# A nanobody for Protein C10, substitution by substitution

A phenylalanine, with its flat aromatic ring, sits on a helix of Protein C10 from Lygus hesperus. That protein, or possibly one domain of it, is our target, and our binder is a nanobody. Every structure and outcome here comes from a prediction model, with no experimental check.

The target: MMSDPSIFTPETARAALNAILEALEQEDNAVKINEAKVGAGNDMLKVMQYVFPLIVQVEMDVIKKFGFTDTREGIIQFTQLIVSLEKEDDIVADLHSQVRGYYLPPVTISNDMGL

The starting nanobody: QVQLQESGGGLVQAGGSLTLSCAVSGLTLYDYDIGWFRQAPGKEREFVAAIMTLPDFTYYTDSVKGRFTISRDNAKNTVFLQMNSLKPEDTAVYYCAAADPFDGFIIINPGKYSYWGQGTQVTVSS

Computed backbone of the complex, before any changes:
């Protein structure tokens, strides 16, 4: 454990989100993710079934380097902190939007996903 | 020890409403995906509705969209299925189930759910 996640700054959030994006773009991950996206097409159930778990696994592997557990509790805590910091930091918001873009359609009004 | 316990079933006339409850103990509701399934006599168990924690997402089988609403109350550790405009075809035993969201993100597949309730009977008469 490197640090207490409750002391999570916009600078650390930017670093974590950039590390996630870099990991998603690594050849091994990018191939698997692209194959899953092609197989799912526009079917949101298939995206949630086949694409989203690949993204979450990459996130979990990265966030443990930033003091979070690589568990569902850890990724939930991480995500909640990022959402809080989006309100204060436009770069955090932009980077998080890029991560979400791996499994959310770009034309969706994000307010509807808050259901 | 994880337990799921359904309640709220019963006999209702077509067009009526029922609210099913699923009280959960032995796990934190927010950490799991929760599904409702139903089984009519002589048929396989079929998916009805699910509520996921991450992403925050609900999904319904086509035959219940617009009539059924799944929701959760994390303080009570309870999931609800509000069933409106009931039809005789909705007659079944209704089960709630819980799945680890990282064991296969396949909310419609009953085989992915590790914990099941005992079921509650819903009967819709003409």
């Amino acid at each position: 454990m490197m640090s207490d996640p409750s002391i999570f700054t916009p600078e650390t959030a930017r670093a974590a989100l950039n590390a996630i994006l870099e990991a998603l773009e690594q050849e091994d991950n990018a191939v698997k993710i692209n194959e899953a996206k092609v197989g799912a097409g526009n079917d949101m159930l298939k995206v949630m079934q086949y694409v989203f778990p690949l993204i979450v696994q990459v996130e979990m592997d990265v966030i443990k380097k930033f003091g979070f557990t690589d568990t569902r509790e850890g990724i939930i805590q991480f995500t909640q902190l990022i959402v809080s910091l989006e309100k204060e930091d436009d770069i955090v918001a932009d980077l998080h939007s890029q991560v979400r873009g791996y499994y959310l359609p770009p034309v969706t009004i994000s307010n509807d996903m808050g259901l | 020890q994880v337990q799921l316990q359904e309640s709220g079933g019963g006999l209702v006339q077509a067009g009526g409403s029922l609210t099913l409850s699923c009280a959960v103990s032995g796990l934190t509701l927010y950490d799991y995906d929760i599904g409702w399934f139903r089984q009519a006599p002589g048929k396989e168990r079929e998916f009805v509705a699910a509520i996921m924690t991450l992403p925050d997402f609900t999904y319904y089988t086509d035959s219940v969209k617009g009539r059924f609403t799944i929701s959760r109350d994390n303080a009570k550790n309870t999931v609800f299925l509000q069933m409106n405009s009931l039809k005789p075809e909705d007659t079944a035993v209704y089960y709630c189930a819980a799945a680890d969201p990282f064991d296969g993100f396949i909310i419609i597949n009953p085989g992915k759910y590790s914990y099941w309730g005992q079921g509650t009977q819903v009967t819709v008469s003409s």

Numbering runs sequentially along each chain, without an antibody scheme. All substitutions are in the binder, and we compare each candidate with the best so far, the working design. At first, that is the starting nanobody, which the model cannot place reliably.

## 1. P55->G

We begin in CDR2 with P55->G, exchanging a rigid proline, which has no dependable contacts, for flexible glycine. This candidate scores below the start. Its placement is also uncertain, so contacts offer no explanation.

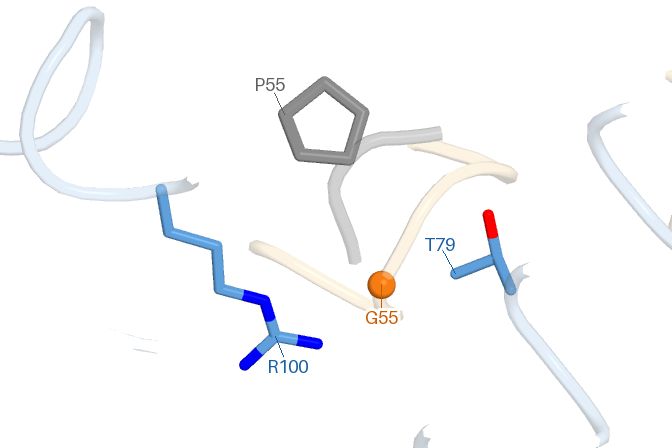
P55->G near target T79 and R100, with the old binder overlaid on the new pose; in the close-ups, old side chains are gray, new ones orange and target residues blue. Dashes in these pictures mark polar contacts in a single prediction; the text goes by what most predictions agree on, which may be fewer bonds.

## 2. L54->W

Next door, L54->W puts a large aromatic ring in place of a leucine with no known partners. Predicted affinity is essentially unchanged. With neither version reliably docked, we learn little about this position.

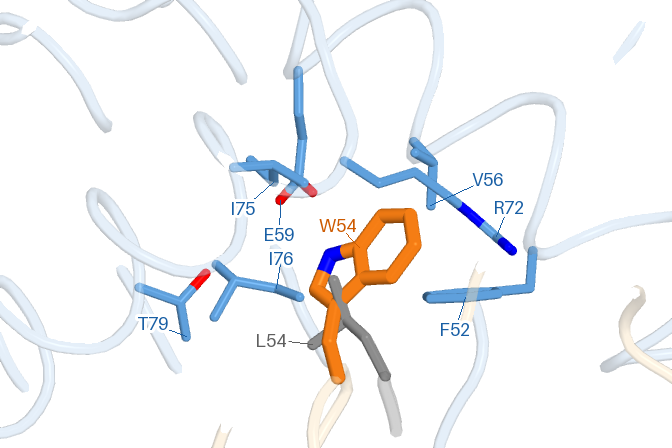
L54->W with target F52, I75, I76 and T79.

## 3. P55->L/Y59->L

P55->L/Y59->L brings two leucines into CDR2, again where no contacts are established. The pair is computed to be unfavorable. The binding mode remains unresolved, and we cannot tell which substitution is responsible.

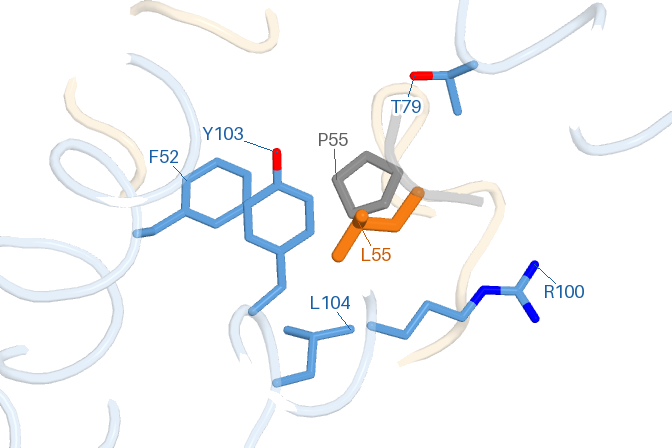
P55->L near target F52, R100 and Y103, with the old binder overlaid on the new pose.

## 4. P55->A/I107->Y

P55->A/I107->Y changes CDR2 and CDR3 together, at residues with no assignable contacts. The candidate scores above the start and becomes the working design.

We now have a credible pose. Binder A55 rests against the target's phenylalanine, F52, while binder Y107 lies on target L45 and M48. A methyl group and an aromatic ring both plausibly suit this oily surface, though neither can take the credit alone.

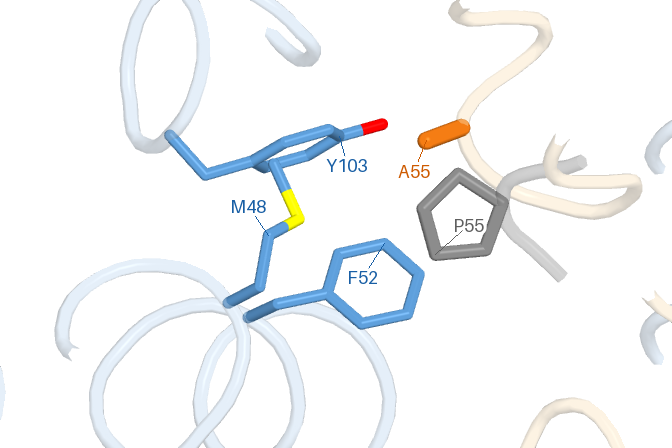
P55->A with target M48, F52 and Y103.

## 5. D31->M/L54->S

Consider D31->M/L54->S. In CDR1, D31 lies against target I76, while binder L54 nestles among target F52, I75 and I76. Predicted affinity is much lower, and the pose becomes unreliable. Small, polar serine probably cannot replace leucine's hydrophobic packing, although the methionine may also contribute.

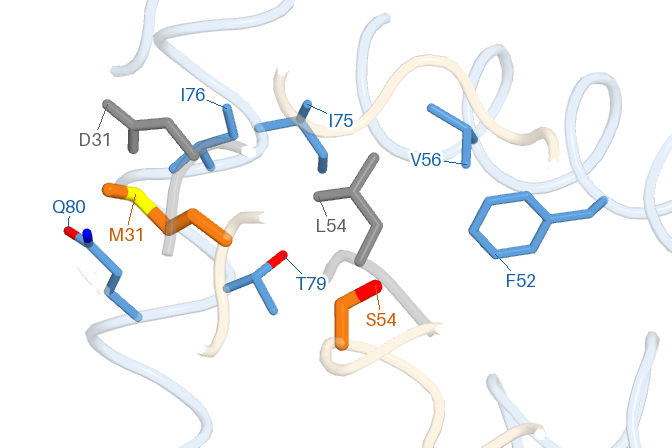
D31->M/L54->S with target F52, I75, I76 and Q80.

## 6. A55->Y/F102->Y

A55->Y/F102->Y alters the alanine touching target F52 and a CDR3 phenylalanine that meets target V56, M60, R72 and I75. Together they are predicted to destabilize the complex. The model can no longer place the binder with confidence. Tyrosine may be too bulky at 55, or its hydroxyl may be unwelcome in the largely nonpolar surroundings of 102.

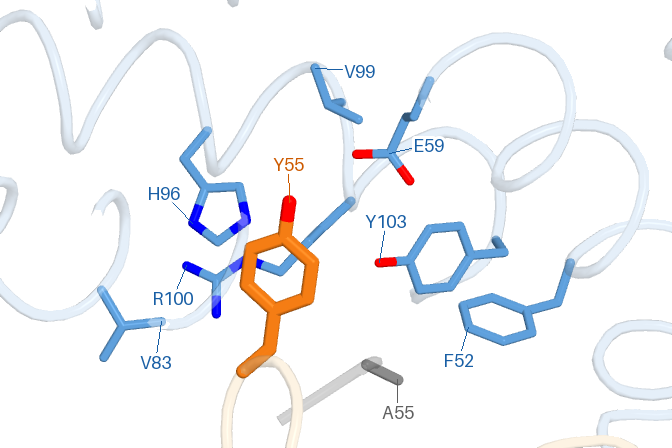
A55->Y near target F52, R100 and Y103, with the variant overlaid on the earlier pose.

## 7. L54->Y/I108->M

In L54->Y/I108->M, the first leucine's partners are target F52, I75 and I76, and the CDR3 isoleucine's partner is target L45. This candidate scores far below the working design. No trustworthy pose survives. Both replacements can make hydrophobic contacts, so shape may matter as well as oiliness.

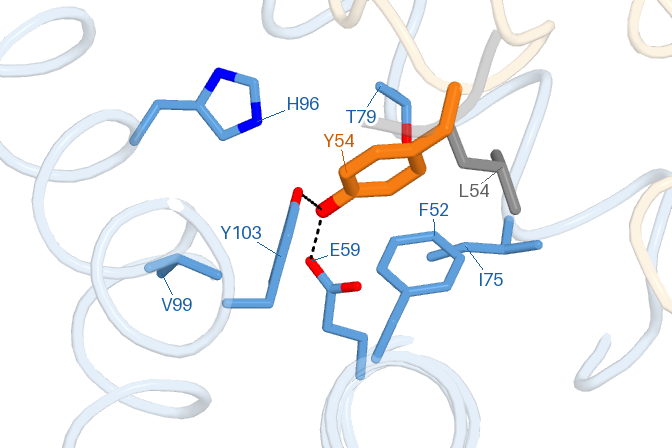
L54->Y with target F52, I75 and T79.

## 8. L54->Q/F102->W

L54->Q/F102->W changes two residues that share target I75, with the leucine also reaching F52 and I76, and the phenylalanine V56, M60 and R72. The pair is predicted to weaken binding sharply, and the docking turns uncertain. Glutamine could be too polar for its spot, and tryptophan too large for its own.

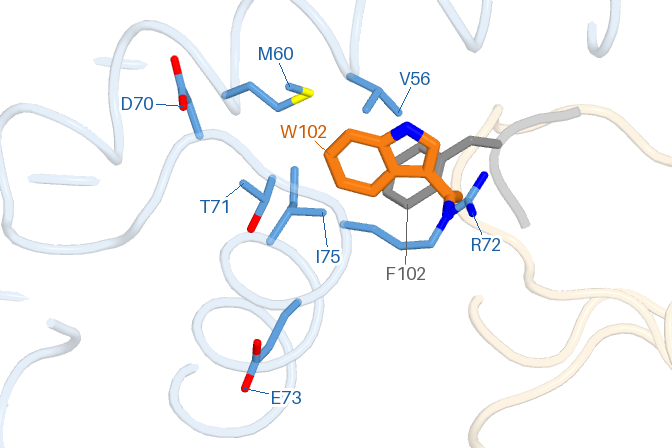
F102->W with target V56, M60, R72 and I75.

## 9. L54->R/I108->A

With L54->R/I108->A, we replace the leucine beside target F52, I75 and I76 and shorten the isoleucine on target L45. The result is computed to be strongly unfavorable. There is no dependable pose to inspect, but burying a charge among hydrophobic groups is usually costly, and alanine may fall short of L45.

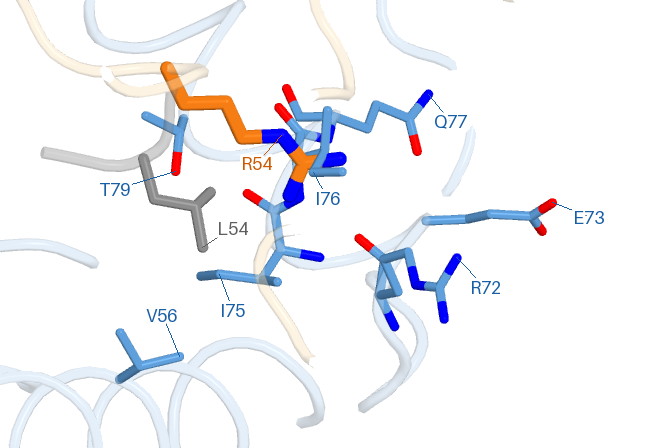
L54->R near target I75, I76 and T79, with the variant overlaid on the earlier pose.

## 10. P101->R/F102->N

P101->R/F102->N acts on neighbors in CDR3. The proline only grazes target I76, whereas the phenylalanine engages V56, M60, R72 and I75. Predicted affinity drops, and confidence in the pose goes with it. Asparagine gives up the ring's broad surface, and the new arginine might be repelled by target R72.

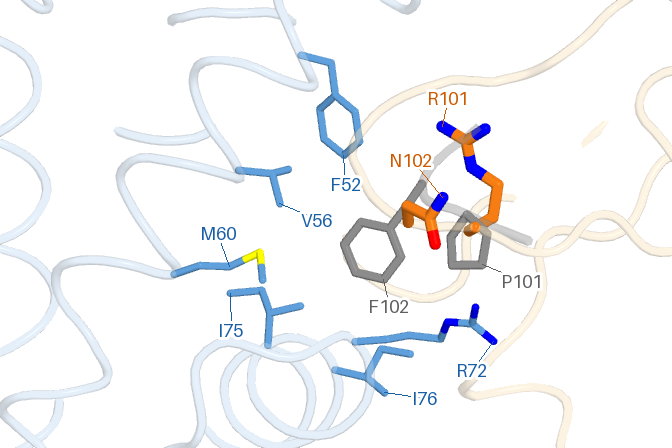
P101->R/F102->N near target V56, M60, R72 and I76, with the variant overlaid on the earlier pose.

## 11. G104->S

G104->S adds a small side chain to a CDR3 residue that makes no lasting contact with the target. The candidate scores about level with the working design and is not kept. Serine also stays clear of the target. Elsewhere, binder D56 gains a salt bridge to target R100, with no evident net benefit.

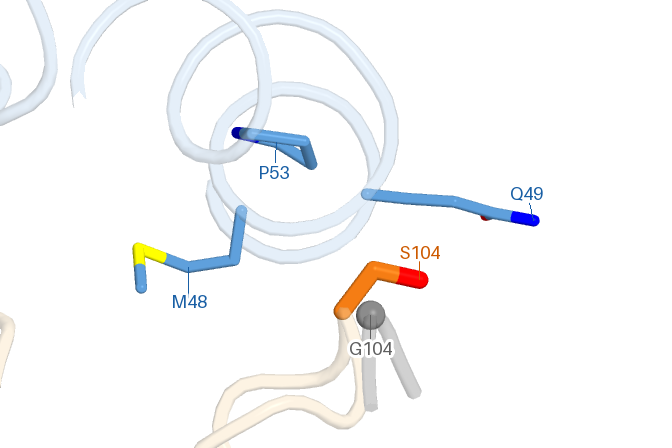
G104->S with target M48, Q49 and P53.

## 12. Y30->S

In CDR1, Y30->S removes a ring that leans on target I76 and Q80. Predicted affinity holds steady, and we keep the tyrosine. Serine hydrogen-bonds to Q80, an interaction that includes a backbone bond, and binder F105 picks up target M48. These gains may offset the lost packing.

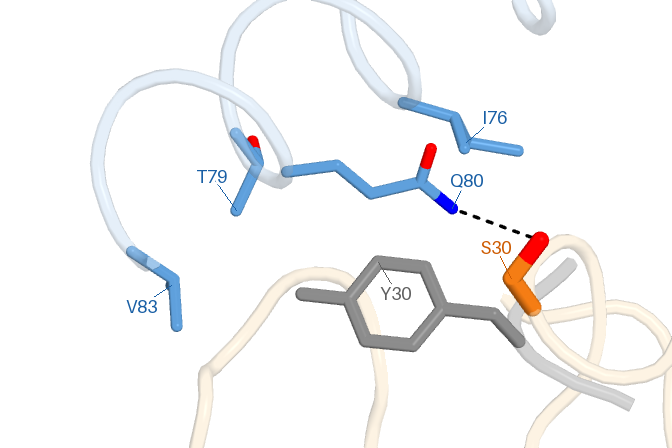
Y30->S with target I76, T79 and Q80.

## 13. A55->F/D100->W

A55->F/D100->W replaces the alanine on target F52 and a CDR3 aspartate that lies against target R72 in a salt bridge. The combination scores below the working design, and its placement is doubtful. Tryptophan cannot preserve the charge pair, and phenylalanine may crowd position 55; either could explain the loss.

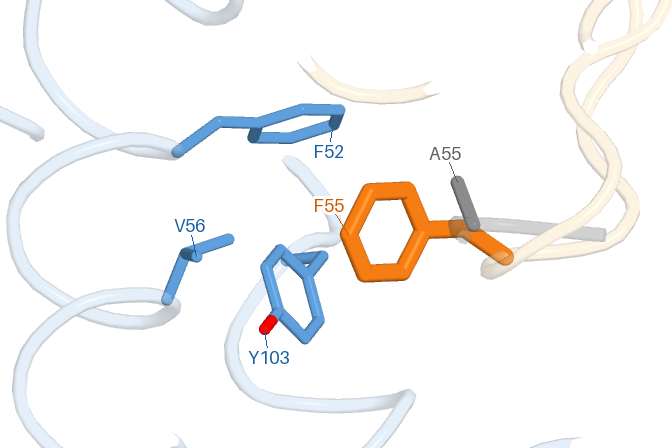
A55->F with target F52, V56 and Y103.

## 14. Y30->N/F105->V

Y30->N/F105->V trims two aromatics, the first touching target I76 and Q80, the second target Q49. The change is computed to be roughly neutral and is not carried forward. Asparagine stays against Q80 and adds a backbone hydrogen bond, while valine still reaches Q49. Both positions seem tolerant of smaller residues.

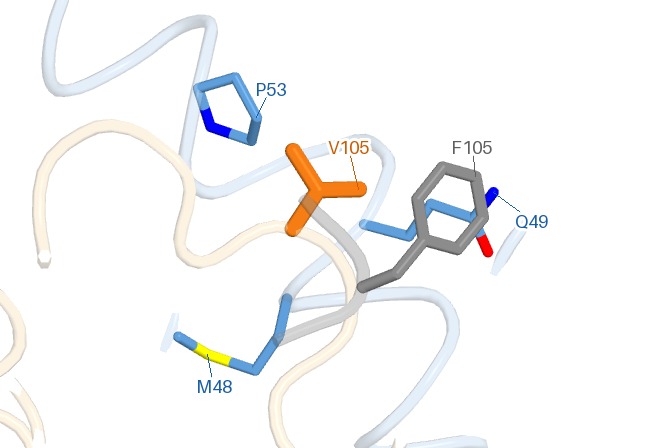
F105->V with target M48, Q49 and P53.

## 15. P101->I/G104->T

P101->I/G104->T puts beta-branched residues into CDR3, replacing the proline that brushes target I76 and the glycine with no regular partner. Predicted affinity is much higher, and this becomes the working design.

Yet neither new residue holds a steady contact with the target. Instead, binder M52 meets target F52, and binder L54 trades I75 for T79 and gains a backbone hydrogen bond to target R100. Binder Y59 leaves target M44, and binder Y107 leaves L45. Proline and glycine strongly influence backbone shape, so the pair may reshape the loop and reseat the nanobody. We cannot separate their contributions.

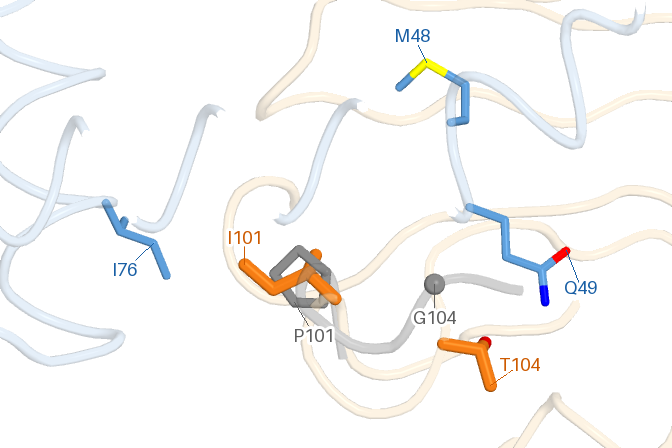
P101->I/G104->T with target M48, Q49 and I76.

## 16. I106->F

I106->F enlarges a CDR3 residue that rests on target L45. It is predicted to strengthen binding, and we carry it forward.

The phenylalanine covers both L45 and M48 and makes a backbone hydrogen bond to target Q49. Meanwhile, binder F102 exchanges target V56 for I76. This substitution stands alone, so the credit is its own, and the likely reason is that a broad ring covers more of the hydrophobic patch.

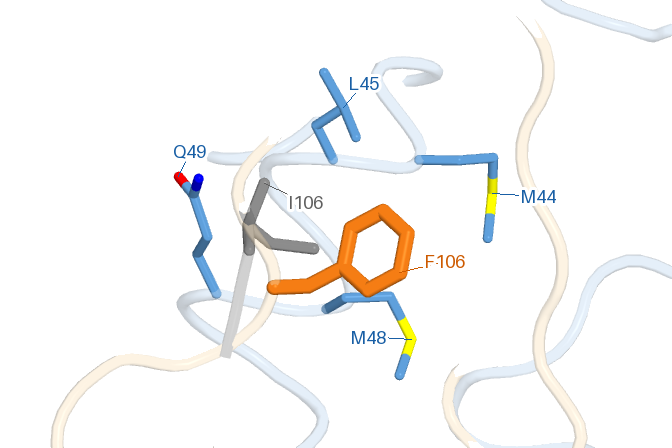
I106->F with target M44, L45, M48 and Q49.

## 17. D31->E/F57->Y

D31->E/F57->Y looks chemically conservative. The aspartate now forms a salt bridge with target R72, and the CDR2 phenylalanine sits among target M44, M48 and L104. The pair is predicted to destabilize the complex severely.

The pose shifts. Glutamate touches I76 in place of bridging to R72, and tyrosine retains only L104. Binder M52 loses target F52, binder F102 loses I75, and binder L54 loses its hydrogen bond to R100. New contacts, including a salt bridge from binder D56 to R100, apparently fail to compensate. An extra methylene or hydroxyl may be enough to upset a close fit.

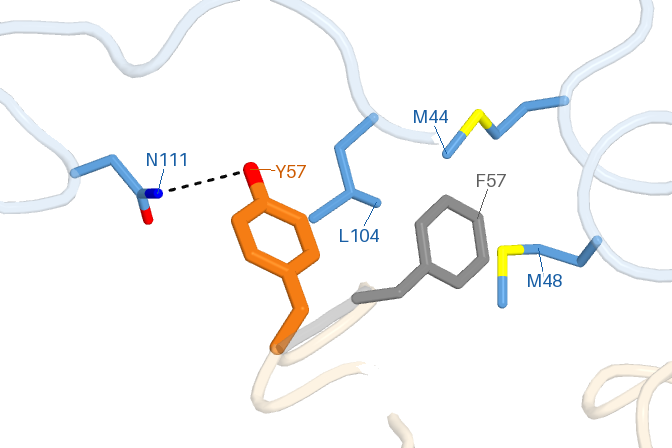
F57->Y with target M44, M48 and L104.

## 18. F102->L/I108->T

F102->L/I108->T changes the ring lying on target R72, I75 and I76 and the isoleucine on target L45. This candidate scores far below the working design.

Leucine touches M60 and R72 but neither isoleucine, while threonine still meets L45. The nanobody moves, and despite some new packing it loses the salt bridge from binder D31, the contact of binder M52 with target F52, and that of binder F106 with L45. Leucine may be a poor stand-in for the flat ring, though threonine's polarity could also matter.

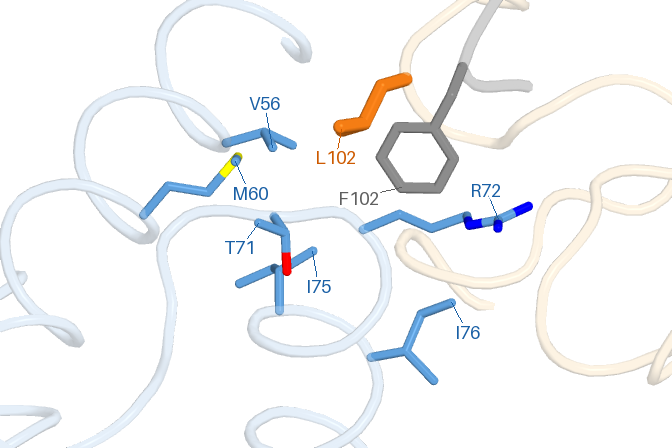
F102->L with target M60, R72, I75 and I76.

## The resulting design

The best design is candidate 16, carrying P55->A/P101->I/G104->T/I106->F/I107->Y. It scores far above the start, and its predicted interface is confident.

Its sequence: QVQLQESGGGLVQAGGSLTLSCAVSGLTLYDYDIGWFRQAPGKEREFVAAIMTLADFTYYTDSVKGRFTISRDNAKNTVFLQMNSLKPEDTAVYYCAAADIFDTFFYINPGKYSYWGQGTQVTVSS

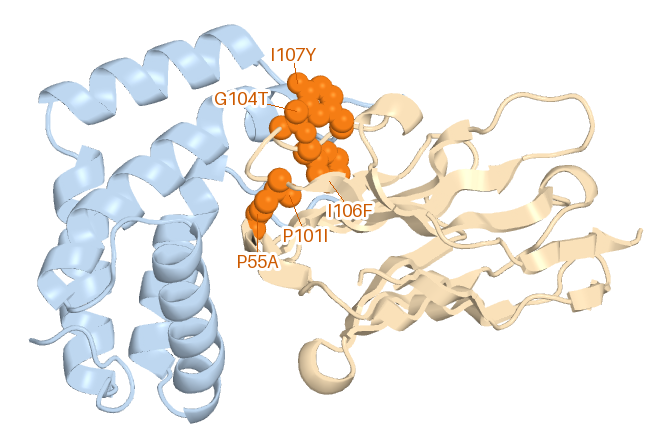
The whole final complex, with the target pale blue, the binder pale orange and side chains that differ from the start as orange spheres.

So what does this target want? The predictions favor hydrophobic cover around target F52, supplied by binder M52, L54, A55 and F105, with leucine at 54 and a small side chain at 55. They favor similar cover on the target's M44, L45 and M48 patch, from binder F57, Y59, F106 and I108. At target R72, they favor the short acidic side chains of binder D31 and D100, alongside the ring of F102, which also reaches I75 and I76. Backbone hydrogen bonds to target Q49 and R100 complete the interface, and binder I101 and T104 appear to help together through loop shape.

Binder positions 30 and 105 look forgiving, at least in the earlier pose. The predictions argue against polar or charged residues at 54, bulk at 55, replacing F57, F102 or I108, and disturbing the aspartates that pair with R72. Those warnings all come from paired substitutions, so each remains an inference.